Designing a nanobody against a MerR-type helix-turn-helix protein

The target is an HTH merR-type domain-containing protein from unclassified Chloroflexota, possibly just one domain of it.

Target sequence: MAANYRKRDSLPARMLTVSEVAEVLHVHPNTVRAWSRSGLLKAYRVGYRQDRRFKLQDINEFLISKQM

Starting nanobody: QVQLQESGGGLVQPGGSLRLSCAASGLTVDYRGMGWFRQAPGKEREFVAMILLRIDLTDYADSVKGRFTISRDNGKNTVYLQMDSLKPEDTAVYYCAALSGGIVYSTEEEDYASWGQGTQVTVSS

In silico complex, binder last:
């Protein structure tokens, strides 16, 4: 159900998945997962499956701190 | 050096449409987003819309939601602003801008590093 997530017009629509973060930052998804595990990039677990989600503001702060 | 060039401005009647274009050159992978701002006479420049280039995630100012659409050209560094149902209060100079290379999202003009020269949009009967 990928196309309709945005239509709910909520905060989750503004959070990125692991794969989206990887695409935006030009890194492998496993790198994003490693950053999440180490606490360098804050992740939120959402829903029953506990999928990782990332806020745009947290990605900004991460990039500024790492000068990527 | 990033260079931005807007086009497509003009005079239009209320209820009309215009499509602005912004051609970008010199973008590197560090420039992850682009946006549109506008400045009406006597007012501060305000955010209109932005797009994250690689995933096409968009955001809009409340005043233009449902009427304006930001998009990009596939495979090219051109961003568009489709403006429908134009109102006199949309009259402004519209600027294309590129987000600073160290961030992925902002609605604040100070976070945009490169700017076009602006294109005038006038909505008048």

The site is largely helical, with target Glu20, Glu23, Val24 and Leu25 on one stretch and Leu56, Ile59, Asn60 and Ile64 on another. Numbering is sequential along each chain and follows no antibody scheme. Every structure and outcome here is computed, and none has been measured.

1. Problem: Binder Arg54 in CDR2 forms a salt bridge with target Glu23, while Tyr105 in CDR3 rests on target Leu56 and hydrogen-bonds through its backbone to Asn60. What does R54K+Y105P do? Solution: It is predicted to be severely damaging, and no reliable pose emerges. Proline lacks a backbone NH and may disrupt the Asn60 bond, though the lysine could share the blame.

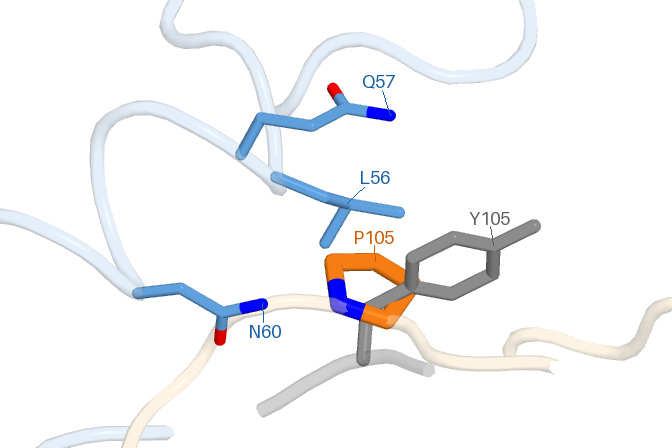
Y105P is laid onto the earlier design's pose, with the old side chain gray, the new one orange and target Leu56, Gln57 and Asn60 blue. The close-ups each come from a single predicted structure, whose polar contacts are dashed; only those that persist from model to model count as bonds in the text.

2. Problem: Binder Asp30 has no steady partner, Gly101 grazes target Met68, and Val104 lies against target Val24 and Ile59. How does D30R+G101K+V104A fare? Solution: Predicted affinity is lower. Arg30 meets target His26, which binder Val29 leaves, and Lys101 finds no partner. Ala104 keeps the backbone bond to target Asn60 without valine's packing. Binder Ile55 and Ile103 also lose contacts, so no single cause stands out.

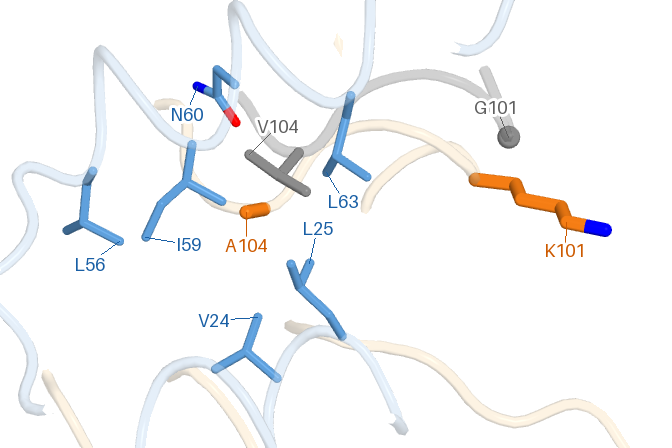
V104A and G101K are shown with target Val24, Ile59 and Asn60.

3. Problem: Binder Ile103 sits against target Asn60 and Ile64. Does shortening it with I103V matter? Solution: The change is predicted to be tolerated, without a gain, so the starting design stays. Valine reaches the same residues, suggesting that isoleucine's extra carbon adds little.

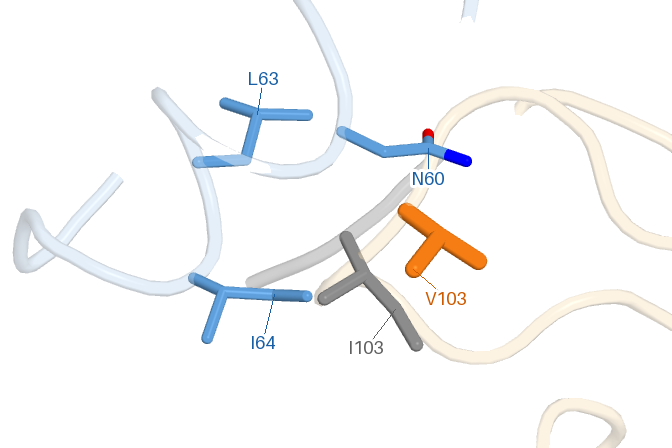
I103V is shown beside target Asn60, Leu63 and Ile64.

4. Problem: Binder Gly102 skims target Asn60, Leu63, Ile64 and Met68, next to Ile103 on Asn60 and Ile64. What follows from G102S+I103L? Solution: Predicted affinity is higher, and this becomes the best design so far. Both positions keep their partners, while binder Val29 and Arg32 lose some packing, so contacts do not explain the gain. Serine may restrain the loop, or leucine may fit more comfortably.

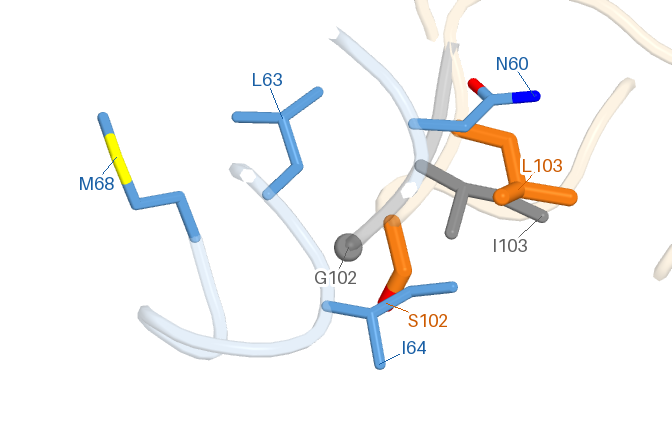
I103L and G102S appear with target Asn60, Leu63, Ile64 and Met68.

5. Problem: Binder Arg32 in CDR1 hydrogen-bonds to the backbone of target Val24 and leans on Leu25, while Asp111 pairs with target Arg6. What about R32L+D111E? Solution: The pair is predicted to be damaging. Leu32 only brushes the target, Glu111 loses the salt bridge, and binder Arg54 loses its own with target Glu23. These missing polar interactions probably contribute.

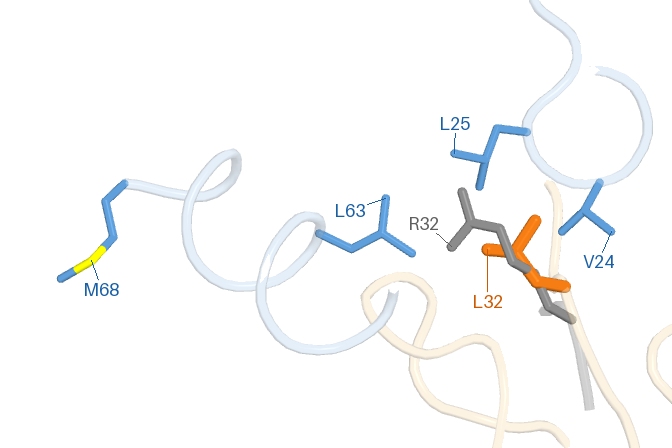
R32L is shown near target Val24, Leu25 and Leu63.

6. Problem: Binder Arg32 contacts target Val24 and Leu25, and Tyr105 contacts target Leu56 and Asn60. How does R32D+Y105L compare? Solution: Predicted affinity is far lower, with no dependable pose. Aspartate cannot donate arginine's hydrogen bond and leucine removes an aromatic ring, either of which could matter.

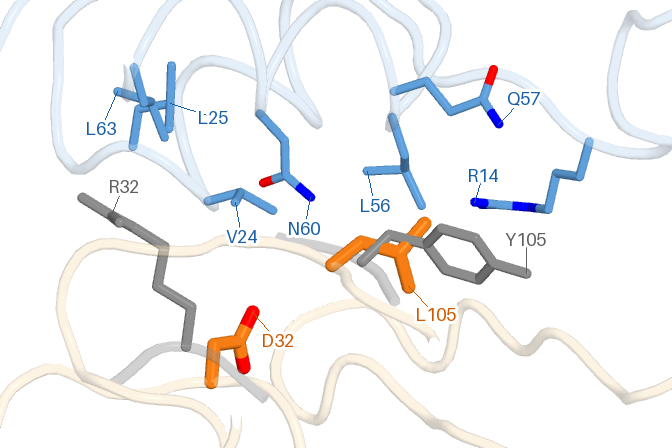
Y105L and R32D appear with target Val24, Leu25, Leu56 and Asn60.

7. Problem: Binder Gly101 in CDR3 now has no lasting target contact. What does G101K do alone? Solution: It is predicted to be advantageous and is carried forward. Lys101 just reaches target Gln67, while binder Arg32 regains packing on target Val24 and Arg54 leaves target His26. So light a touch suggests an indirect benefit, perhaps through loop shape. The same change was part of candidate 2, so a combination can hide a useful member.

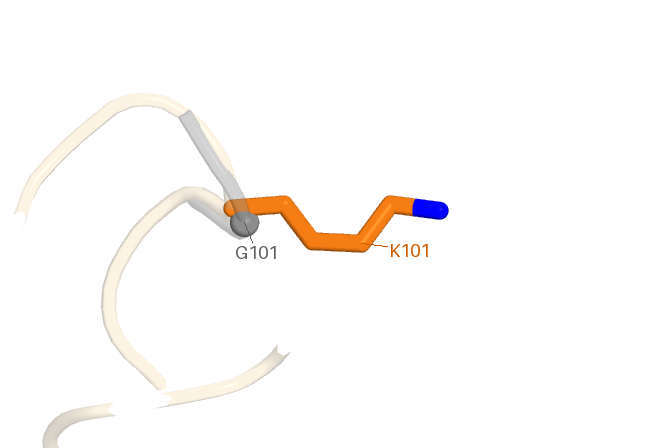
G101K is shown with no target residue close enough to draw.

8. Problem: Binder Asp59 in CDR2 lightly touches target Ser10 and Pro12. Does the longer acid of D59E make a difference? Solution: Predicted affinity is about the same, and the change is not kept. Glu59 has no steady contact, as might be expected of a peripheral position.

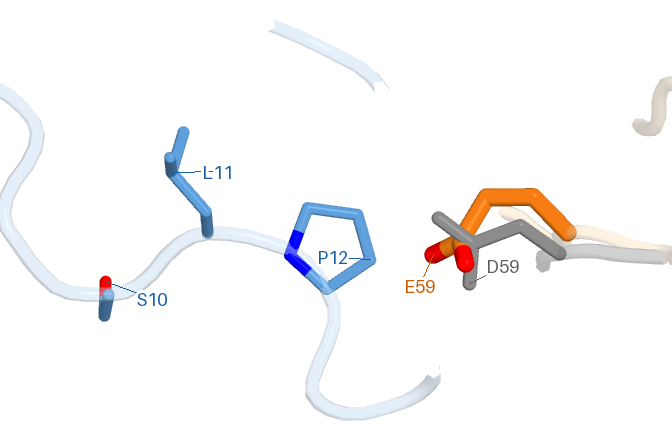
D59E is shown near target Ser10, Leu11 and Pro12.

9. Problem: Binder Tyr31 and Gly33 in CDR1 have no steady partners, while Val104 lies on target Val24 and Ile59 and bonds to Asn60. What comes of Y31N+G33A+V104A? Solution: Predicted affinity is higher, making this the best design so far. Asn31 and Ala33 make no lasting contact, Ala104 retains only the backbone bond, and binder Arg32 and Arg54 shed some packing. Contacts do not account for the gain, and no single change can be credited.

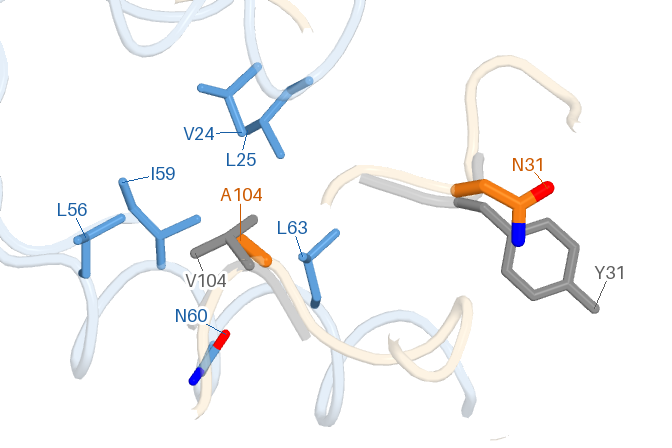
V104A and Y31N appear with target Val24, Ile59 and Asn60.

10. Problem: Binder Ile55 nestles among target Leu16, Glu20, Glu23 and Val24, and Ala104 bonds to target Asn60. What happens with the aromatic rings of I55F+A104Y? Solution: They are predicted to be highly damaging, leaving no credible pose. One or both may be too bulky to sit against the helices.

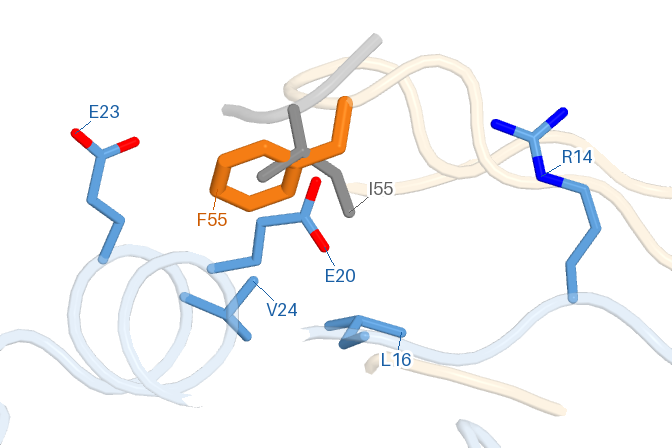
I55F is shown with target Leu16, Glu20, Glu23 and Val24.

11. Problem: Binder Leu57 touches target Arg14, and Tyr105 now covers target Leu11, Pro12 and Leu56. How does L57I+Y105L fare? Solution: Predicted affinity is lower. Yet Ile57 adds target Leu16 and Leu56, and Leu105 keeps tyrosine's partners. The contacts leave the loss unexplained, although a flat ring may suit this nonpolar patch better than a branched chain.

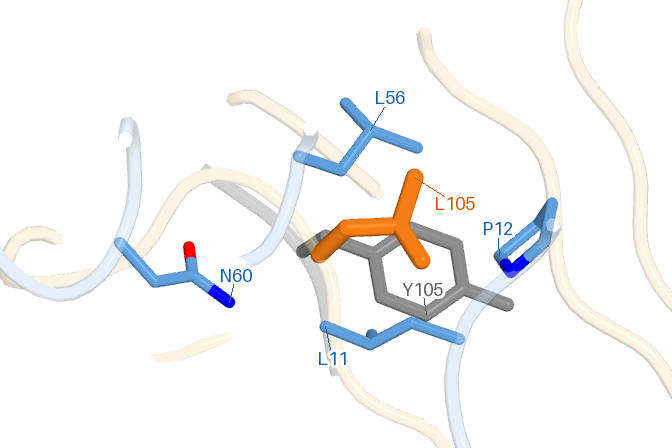
Y105L is shown with target Leu11, Pro12, Leu56 and Asn60.

12. Problem: Binder Asp59 grazes target Pro12, and the Ala104 backbone bonds to target Asn60. What is the effect of D59N+A104P? Solution: Predicted affinity falls sharply. Asn59 has no steady contact. Pro104 presses against target Asn60 and Leu63 but loses the hydrogen bond, and binder Leu103 slips off Asn60. Proline's missing backbone NH is the likeliest cause, though it is not tested alone.

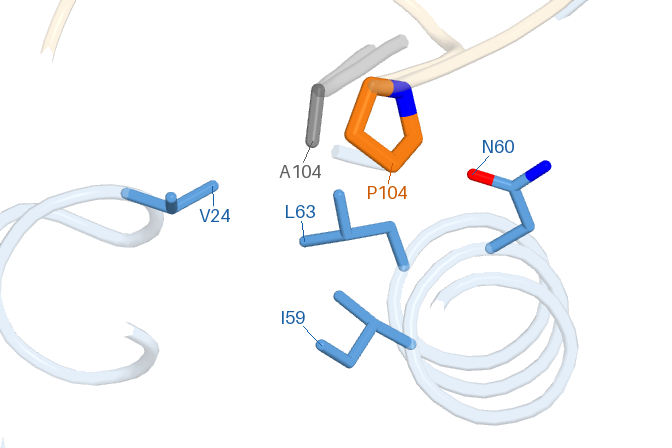
A104P is shown with target Val24, Ile59, Asn60 and Leu63.

13. Problem: Binder Leu103, Ala104 and Tyr105 all meet target Asn60, with Leu103 also on Ile64 and Tyr105 on Leu11, Pro12 and Leu56. What does L103I+A104L+Y105R bring? Solution: It is predicted to be strongly damaging. Ile103 keeps the same partners, and Leu104 reaches target Val24, Leu56, Ile59 and Leu63. Arg105 bonds to the backbone of target Leu11 but gives up packing on Leu11 and Pro12. Crowding at 104 or the missing ring may outweigh the added contacts.

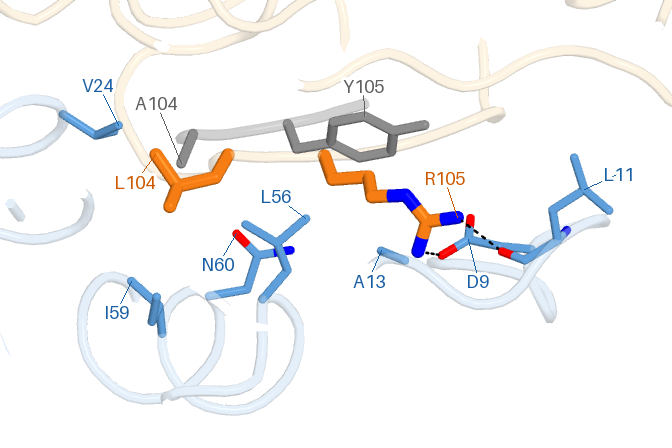
Y105R and A104L appear with target Leu11, Val24, Leu56, Ile59 and Asn60.

14. Problem: Binder Arg32 now lies against target Val24 and Leu63, and Tyr105 against target Leu11, Pro12 and Leu56. What about R32N+Y105E? Solution: Predicted affinity is much lower, and the pose is uncertain. Asparagine may be too short to replace arginine, and glutamate probably suits the nonpolar patch poorly.

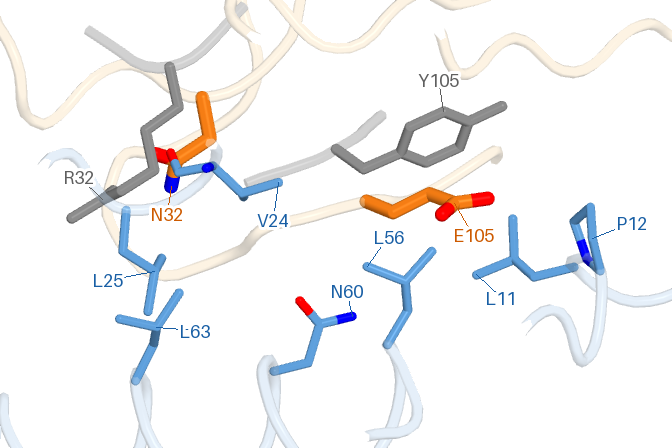
Y105E and R32N appear with target Leu11, Pro12, Val24, Leu56 and Leu63.

15. Problem: Binder Ala104 and Tyr105 both bond through their backbones to target Asn60. How do the opposite charges of A104R+Y105E behave there? Solution: They are predicted to be very damaging, and no trustworthy pose results. Burying charges among hydrophobic residues is a likely cost, as is arginine's bulk.

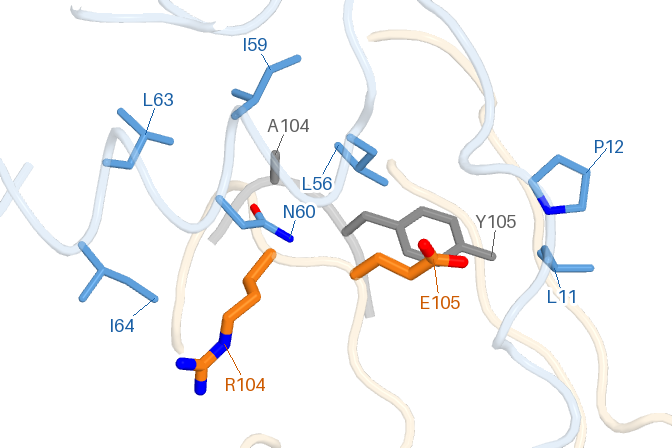
Y105E and A104R appear with target Leu11, Pro12, Leu56, Ile59 and Asn60.

16. Problem: Binder Leu52 touches target Val24, Ser102 skims the target helix from Asn60 to Gln67, and Tyr105 covers target Leu11, Pro12 and Leu56. What does L52F+S102D+Y105Q do? Solution: Predicted affinity is lower. Phe52 adds target Leu56 and Asp102 hydrogen-bonds to target Gln67, but Gln105 loses Leu11 and Pro12, and binder Arg54 loses packing on target Glu23. The losses plausibly outweigh the additions.

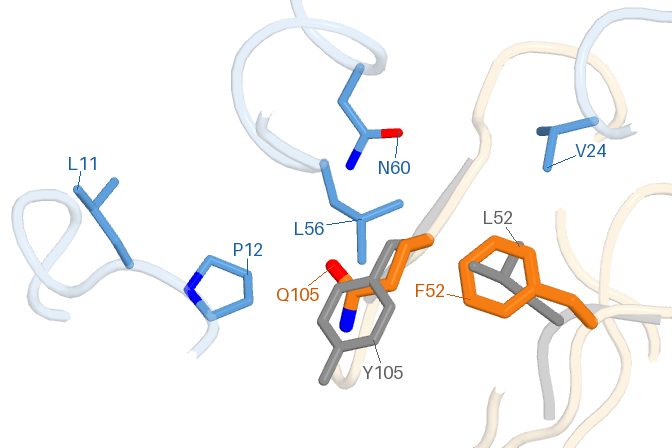
Y105Q and L52F appear with target Leu11, Pro12, Val24 and Leu56.

17. Problem: Binder Thr107 makes glancing contact with target Arg8. How does T107R compare? Solution: It is predicted to be tolerated, with no advantage, and is not kept. Arg107 has no steady partner and may simply point into solvent, away from the like charge.

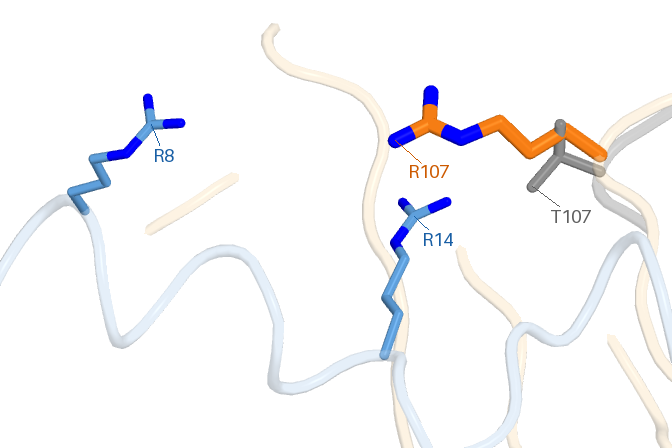
T107R is shown near target Arg8 and Arg14.

18. Problem: Binder Tyr105 spans target Leu11, Pro12 and Leu56. What does Y105R do alone? Solution: The change is predicted to be damaging. Arg105 keeps target Leu56 and the backbone bond to Asn60 but loses Leu11 and Pro12. This suggests that tyrosine's value lies in bridging the target's loop and helix.

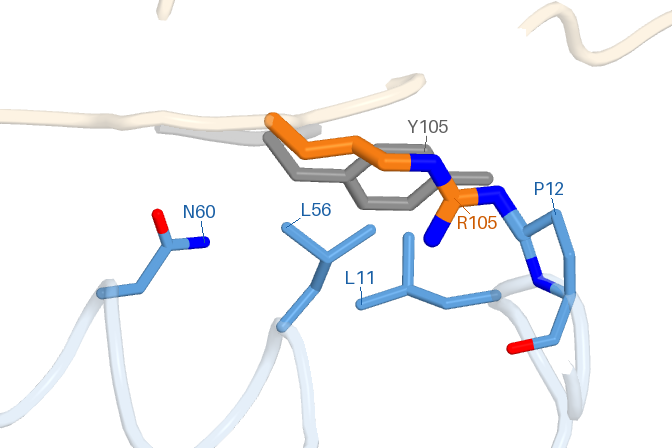
Y105R is shown with target Leu11, Pro12, Leu56 and Asn60.

The best design overall is candidate 9, which carries Y31N+G33A+G101K+G102S+I103L+V104A. Its interface is modelled with confidence, and its predicted affinity is far higher than that of the starting nanobody.

Final sequence: QVQLQESGGGLVQPGGSLRLSCAASGLTVDNRAMGWFRQAPGKEREFVAMILLRIDLTDYADSVKGRFTISRDNGKNTVYLQMDSLKPEDTAVYYCAALSKSLAYSTEEEDYASWGQGTQVTVSS

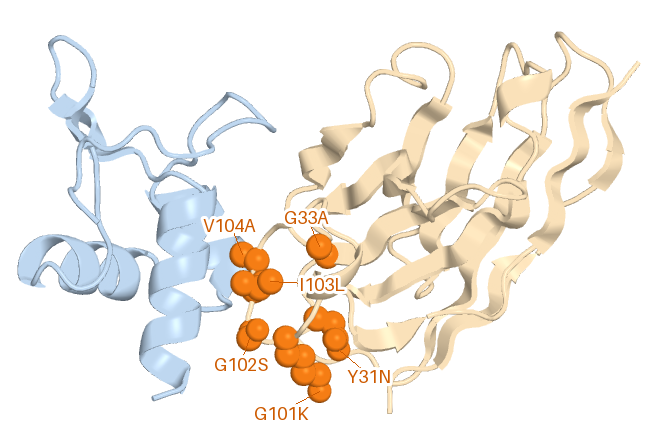
The final complex has the target in pale blue and the binder in pale orange, with side chains that differ from the start as orange spheres.

The predictions favor a CDR3 whose backbone at 104 and 105 hydrogen-bonds to target Asn60. Around those bonds they favor an aliphatic residue at 103 against target Ile64, a small one at 104, and tyrosine at 105 across target Leu11, Pro12 and Leu56. Lysine is preferred to glycine at 101, while the other retained changes are supported only in combination.

On the other helix, the favored design places binder Arg32 against target Val24, Arg54 against target Glu23, and aliphatic Leu52 and Ile55 around Val24. Binder Val29 and Leu57 add packing on target His26 and Arg14, respectively. None of these positions is changed alone, so their requirements are less certain.

The predictions disfavor arginine at 105, as well as combinations that put proline at 104 or 105, add bulk at 55 or 104, or replace Arg32 or Tyr105. Extra contacts alone are a poor guide to predicted affinity at this site.